The starting design is a 93-residue helical minibinder set against large ribosomal subunit protein uL30 from Alistipes, with its first and third helices lying across a helical face of the target. All structures and binding effects described here are computed from modelled interfaces rather than measured.

Target sequence: MARLKITQVKSRIGSTTRQCRNLDALGLKRINASVEHDDSVIIKGMIERVKHLVKVEEVAAPAKKAAPKAKKAEVKEEAAQSAE

Starting binder: SEEARRRLRSLAERIVEFMFSEGEDEEFREFLRRQPSYEEARNDARDYAGEAYYELTRDDFEGFFAELEKVFRKYPEFREAVREEVERRRRAQ

Folding the sequences together gives this model.
């Protein structure tokens, strides 16, 4: 199972409000910021809308990651659990 | 009410997945083909899905459904397609 590392490589300056919200939803706040997401339909759809502003790399995933829904709720729960 | 909130979030994410047209439902694809412009309807669904997902990441369910209402107003048949998909997934559990 693959995860995606998404790095913002272009500034959001000049982008539409929707594109900026798309970056925010992915967790990208500024140029050179990076985030990891599961390779899911939702994440791919969000990336497609801003693919001119980001670079996507496939990375090895921890075996504990689950379905896309669990990814979002899991990230919240996972942070509490994985911090140990 | 925390459990109800988690179930609502799960439902909302399933709707977003459906709107990005990666579902297995042939009816969604047929819905798009019946529209005057397949590409316009597909792009609108994806645009509103993105906006709805943004609201969901902020735990703003009212905003999420407000974005859905925009696409439902433009494509009334899409409202029924989404409702049927949601019901089908609940029954398939």
């Amino acid at each position: 199972m693959a995860r995606l590392k998404i790095t913002q490589v272009k500034s959001r300056i000049g982008s539409t409000t929707r594109q900026c919200r798309n970056l925010d939803a992915l967790g990208l706040k500024r140029i050179n910021a990076s985030v990891e997401h599961d390779d899911s339909v939702i994440i791919k759809g969000m990336i497609e809308r801003v693919k001119h502003l980001v670079k996507v790399e496939e990375v090895a995933a921890p075996a504990k990651k689950a379905a896309p829904k669990a990814k979002k709720a899991e990230v919240k729960e996972e942070a509490a659990q994985s911090a140990e | 009410s925390e459990e109800a909130r988690r179930r609502l979030r799960s439902l909302a994410e399933r709707i977003v997945e459906f709107m990005f047209s990666e579902g297995e439902d042939e009816e969604f694809r047929e819905f798009l083909r019946r529209q005057p412009s397949y590409e316009e309807a597909r792009n609108d669904a994806r645009d509103y899905a993105g906006e709805a997902y943004y609201e969901l990441t902020r735990d703003d369910f009212e905003g999420f459904f407000a974005e859905l209402e925009k696409v439902f107003r433009k494509y009334p048949e899409f409202r029924e397609a989404v409702r049927e998909e949601v019901e089908r997934r609940r029954r398939a559990q």

On the binder's first helix, Val16, Glu17 and Phe20 gather around target Ile42, and Phe20 also reaches target Gly45 and Met46. On the third helix, Tyr53 rests against target Ile42 and Met46, Tyr54 against target Arg21, Asp24 and Ala25, and Thr57 against target Ala25. The same helix supplies the salt bridges: Arg46 to target Glu48, Asp47 to target Arg18 and Arg49, and Glu51 to target Arg18 and Arg21. Each mutant is made from, and compared with, the best binder so far, called the baseline.

## Mutant 1: T57Y

What T57Y produces is far weaker predicted binding. Binder Thr57 sits against target Ala25, whereas the tyrosine version cannot be placed reliably on the target. A plausible reading is that the aromatic ring needs more room than this contact allows. The edit is dropped.

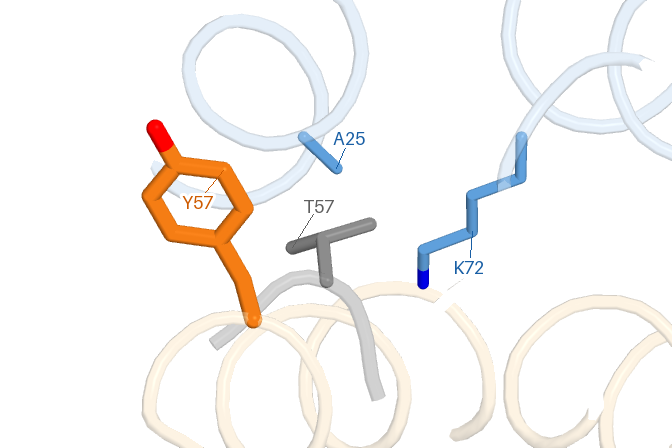
T57Y overlaid on the earlier pose near target Ala25 and Lys72, with the old side chain in gray, the new one in orange and target residues in blue. Throughout, dashed lines are the polar contacts of just the one model drawn; the discussion ignores those that don't recur across predictions.

## Mutant 2: E22A

There is reason to expect that E22A makes binding neither appreciably stronger nor weaker. This binder loop position has no lasting contact with the target as either glutamate or alanine, which suggests that its charge is dispensable. The baseline keeps Glu22.

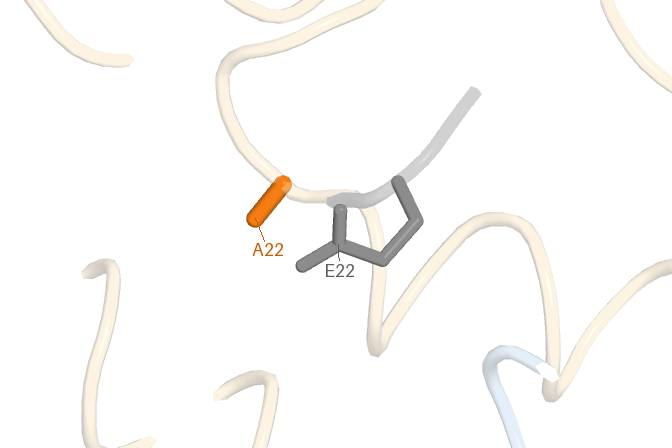
E22A, with the old binder overlaid on the new pose and no target residue near enough to draw.

## Mutant 3: G50Y

For G50Y, the computed verdict is a severely impaired binder. Gly50, in the binder's third helix, only grazes target Met46, and with tyrosine there no dependable bound arrangement emerges. So large a side chain probably holds the two surfaces apart, and the edit is not kept.

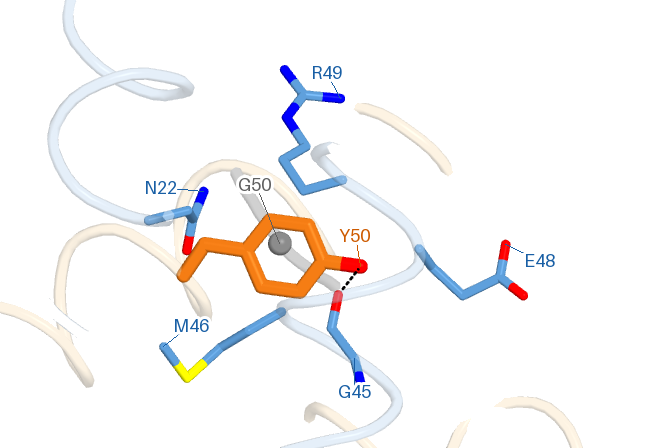
G50Y among target Asn22, Gly45, Met46, Glu48 and Arg49.

## Mutant 4: S10A+G50I+E84R

Should S10A+G50I+E84R be made, recognition of the target is predicted to deteriorate sharply. Binder Ser10 in the first helix and Glu84 in the fifth make no persistent target contact, while Gly50 lies by target Met46. The mutant's placement is uncertain. Crowding by isoleucine could be responsible, but its effect is not isolated, and the baseline stands.

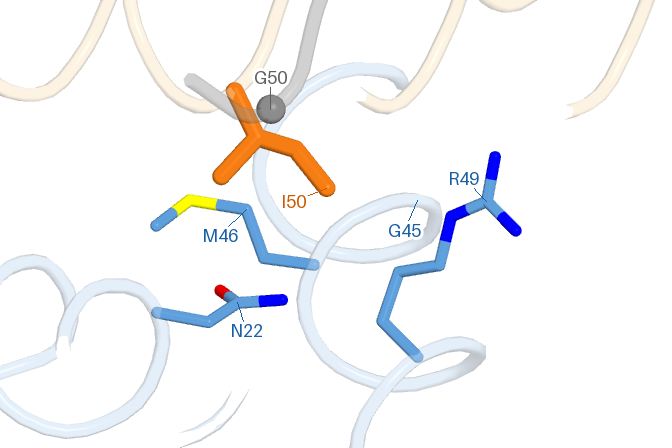
G50I with target Asn22, Gly45, Met46 and Arg49.

## Mutant 5: E13Q+E17L+D47N

After E13Q+E17L+D47N, the binder is expected to bind far more loosely, and it has no well-defined position on the target. In the baseline, binder Glu13 brushes target Ile42 and Glu17 leans on it, while Asp47 pairs with target Arg18 and Arg49. Neutral asparagine cannot form those salt bridges, though the first-helix edits may also contribute. None is retained.

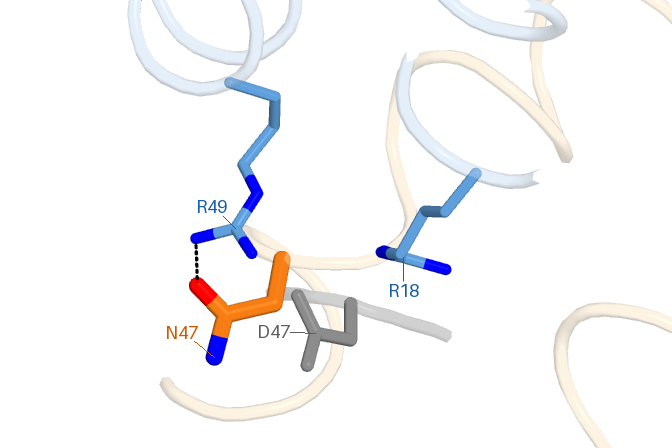
D47N beside target Arg18 and Arg49.

## Mutant 6: E22I

For E22I, the predicted call is far worse binding. Binder Glu22 has no regular partner on the target, yet isoleucine in this loop leaves the complex unresolved. Since alanine is tolerated, loss of charge alone is an unlikely cause, and the contacts do not explain the result. The baseline is unchanged.

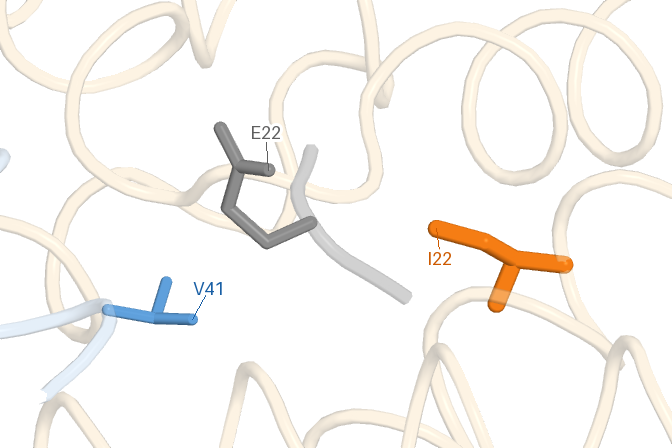
E22I overlaid on the earlier pose, near target Val41.

## Mutant 7: S10R+E17I+D47Q

What S10R+E17I+D47Q produces is much weaker modelled binding, with no trustworthy docked position. Binder Ser10 has no regular contact to lose, but Glu17 meets target Ile42, and Asp47 bridges target Arg18 and Arg49. Removing the acid beside these arginines is again a likely cost, though again it comes with other edits. The mutant is discarded.

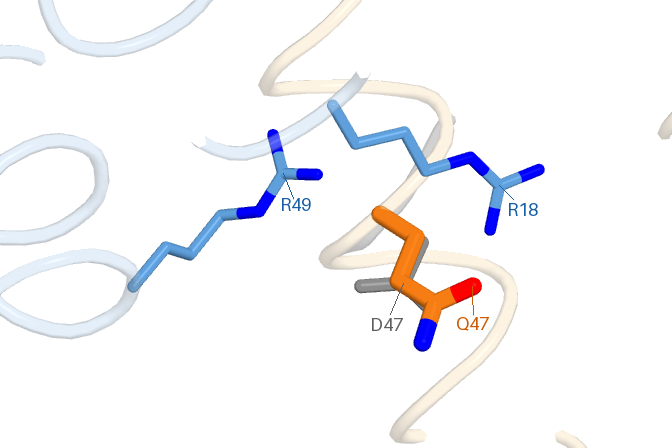
D47Q overlaid on the earlier pose, with target Arg18 and Arg49.

## Mutant 8: E17Q+G50L+Y53L

There is reason to expect that E17Q+G50L+Y53L makes binding far weaker. The original binder residues all face the hydrophobic patch of target Ile42 and Met46, and the mutant finds no convincing fit. Leucine may be too bulky at position 50, or a poor substitute for the broad ring of Tyr53. The effects cannot be separated, and the starting design remains the baseline.

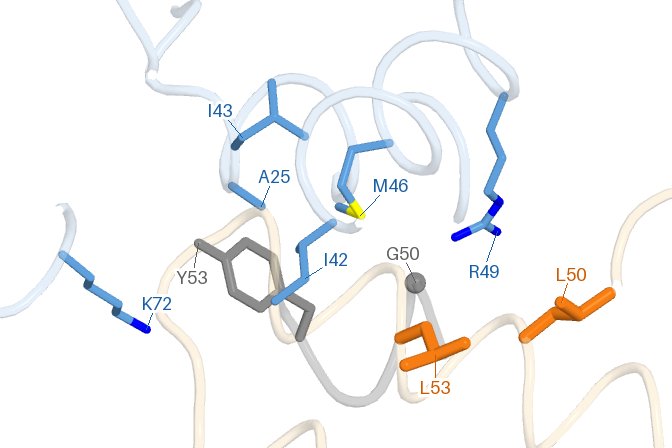
Y53L and G50L overlaid on the earlier pose, with target residues including Ala25, Ile42, Met46 and Arg49.

## Mutant 9: G50V

For G50V, the computed verdict is an improved binder. Where glycine only skims target Met46, binder Val50 nestles against target Asn22, Met46 and Arg49. Valine appears to fill a small hollow, burying nonpolar surface. A hollow of limited size would also fit the results with tyrosine and, less directly, isoleucine and leucine. G50V enters the baseline.

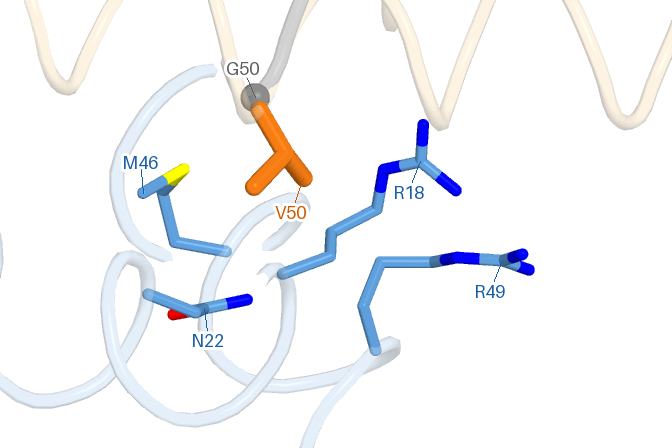
G50V among target Arg18, Asn22, Met46 and Arg49.

## Mutant 10: E17A+D25N+T57V

Should E17A+D25N+T57V be made, recognition of the target is predicted to improve. Binder Glu17 touches target Val41 and Ile42 in the baseline, and Ala17 keeps only Ile42. Binder loop position 25 stays out of steady contact, Val57 takes over threonine's place against target Ala25, and Val50 now also reaches target Arg18. Less polar side chains at 17 and 57 may better suit their hydrophobic partners, but no single edit can be credited. All three are carried forward.

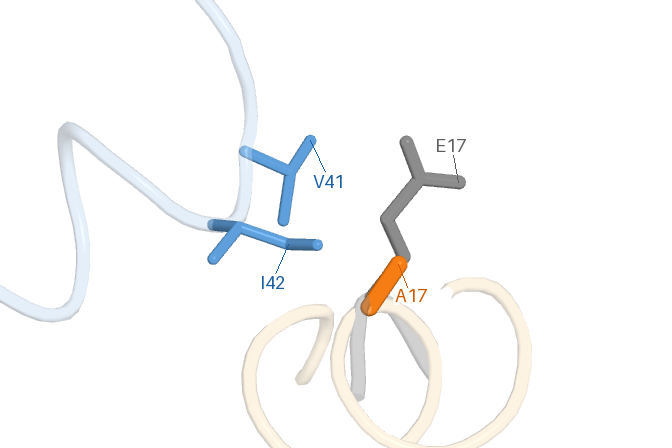
E17A beside target Val41 and Ile42.

## Mutant 11: A17P+E51Y+Y54M

After A17P+E51Y+Y54M, the binder is expected to bind much more loosely, and its location on the target becomes unclear. Proline may distort the first helix where Ala17 meets target Ile42. Tyrosine cannot reproduce the salt bridges from binder Glu51 to target Arg18 and Arg21, and methionine lacks the ring that Tyr54 lays over target Arg21, Asp24 and Ala25. Any of these could matter, and none is kept.

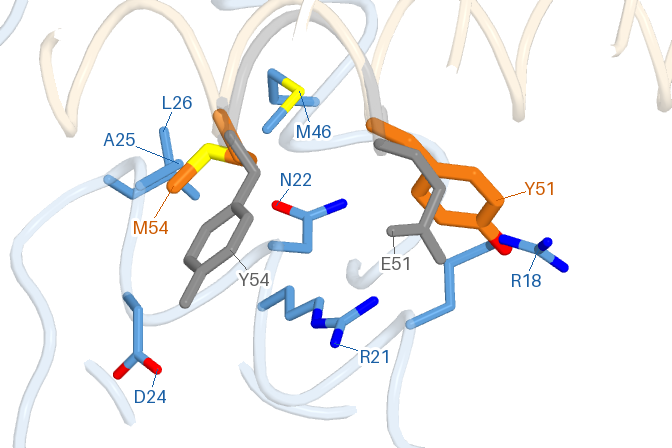
E51Y and Y54M overlaid on the earlier pose, with target residues including Arg18, Arg21, Asp24 and Ala25.

## Mutant 12: E13D+V50A+V57A

For E13D+V50A+V57A, the predicted call is far worse binding. Binder position 13 remains in glancing contact with target Ile42. Ala50 keeps target Met46 but gives up Arg18, Asn22 and Arg49, while Ala57 no longer holds target Ala25. The loss probably reflects thinner packing along the third helix, although the share of each edit is unknown. The baseline stands.

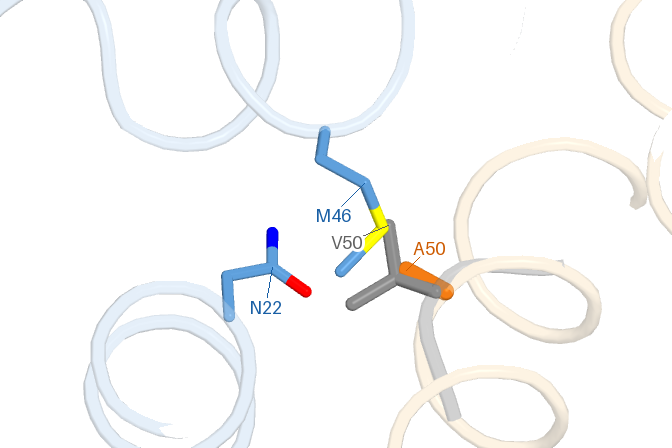
V50A, with the old binder overlaid on the new pose, near target Asn22 and Met46.

## Mutant 13: R46A

What R46A produces is weaker predicted binding. Binder Arg46 forms a salt bridge with target Glu48, whereas Ala46 simply rests against target Arg49. Binder Val50 also loses touch with target Arg18. The new contact seems not to repay these losses in this background, so the mutant is set aside.

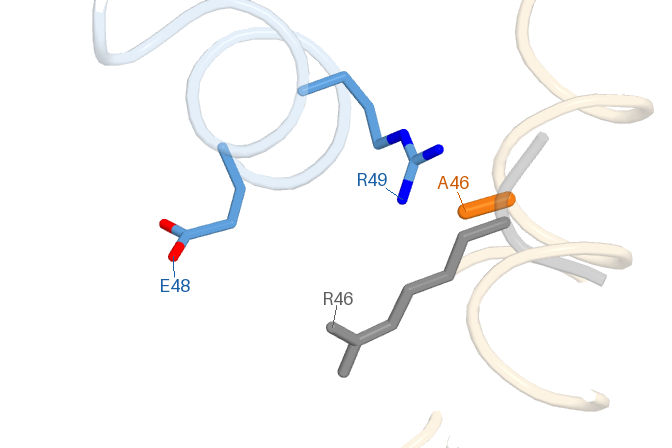
R46A beside target Glu48 and Arg49.

## Mutant 14: E51D

There is reason to expect that E51D leaves binding about as strong as before. The shorter binder side chain gives up its packing against target Arg18 but preserves the salt bridges to Arg18 and Arg21. Charge therefore seems to matter more here than length. The baseline retains Glu51.

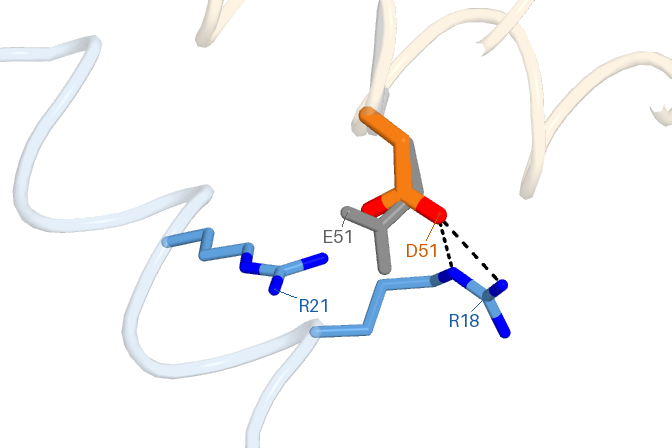
E51D with target Arg18 and Arg21.

## Mutant 15: E24F+E51K+Y54R

For E24F+E51K+Y54R, the computed verdict is a greatly impaired binder, with no reliable binding geometry. Binder Glu24, in the loop, only brushes target Val41. Binder Glu51 pairs with target Arg18 and Arg21, and Tyr54 also lies against Arg21, so positive charges at these sites would plausibly be repelled. That inference rests on combined edits, all of which are dropped.

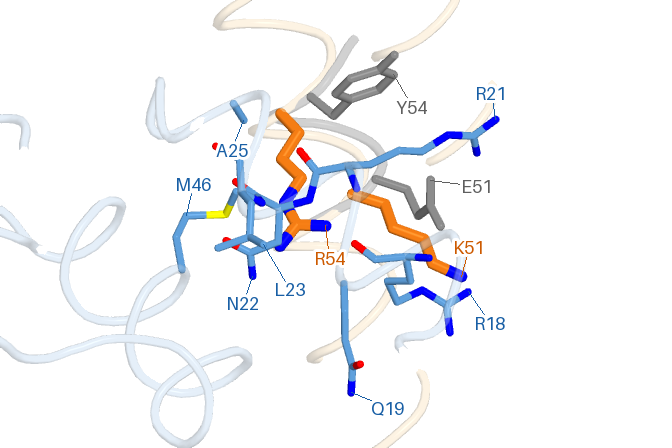
Y54R and E51K overlaid on the earlier pose, with target residues including Arg18, Arg21, Asn22 and Ala25.

## Mutant 16: S10A+R46A+R89F

Should S10A+R46A+R89F be made, recognition of the target is predicted to improve. Binder position 46 again exchanges its salt bridge with target Glu48 for contact with target Arg49, but this time Val50 keeps target Arg18. Binder positions 10 and 89, in the first and fifth helices, make no sustained target contact before or after. Since R46A alone is unfavorable, the gain appears to depend on one or both companion edits, for reasons their contacts do not reveal. All three join the baseline.

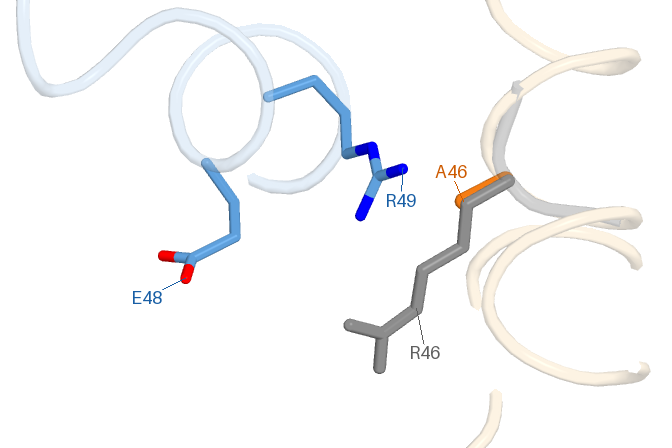
R46A with target Glu48 and Arg49.

## The resulting design and the target's preferences

Mutant 16 is the best design overall, carrying S10A+E17A+D25N+R46A+G50V+T57V+R89F. It is predicted to bind far better than the starting design, through a well-defined interface.

Final binder: SEEARRRLRALAERIVAFMFSEGENEEFREFLRRQPSYEEARNDAADYAVEAYYELVRDDFEGFFAELEKVFRKYPEFREAVREEVERFRRAQ

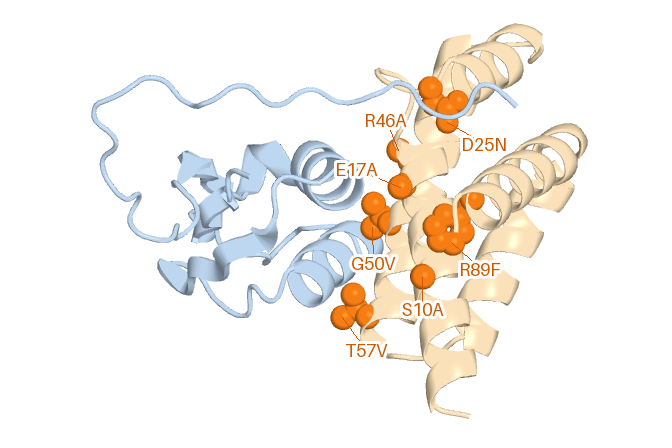
The whole final complex, with the target in pale blue, the binder in pale orange and side chains that differ from the start as orange spheres.

The predictions favor a binder that covers the target's hydrophobic surface closely and offers acids to the neighboring arginines. Binder Val16, Ala17, Phe20 and Tyr53 cover the patch around target Ile42 and Met46, while Tyr53, Tyr54 and Val57 surround target Ala25. The clearest single preference is for valine at binder position 50, which fares better than either glycine or tyrosine. Position 57 also seems to suit a compact branched side chain.

Binder Asp47 and Glu51 face target Arg18, Arg21 and Arg49. Either acid serves at 51, while the case for an acid at 47 rests on its contacts and on combined edits. Alanine at binder position 46 is favored only alongside S10A+R89F. The predictions argue against tyrosine at binder positions 50 and 57 and isoleucine at 22. With less certainty, they also argue against isoleucine or leucine at 50, trimming 50 and 57 to alanine, replacing Tyr53 or Tyr54, putting proline in the first helix, and presenting neutral or positive side chains where acids now meet the target's arginines.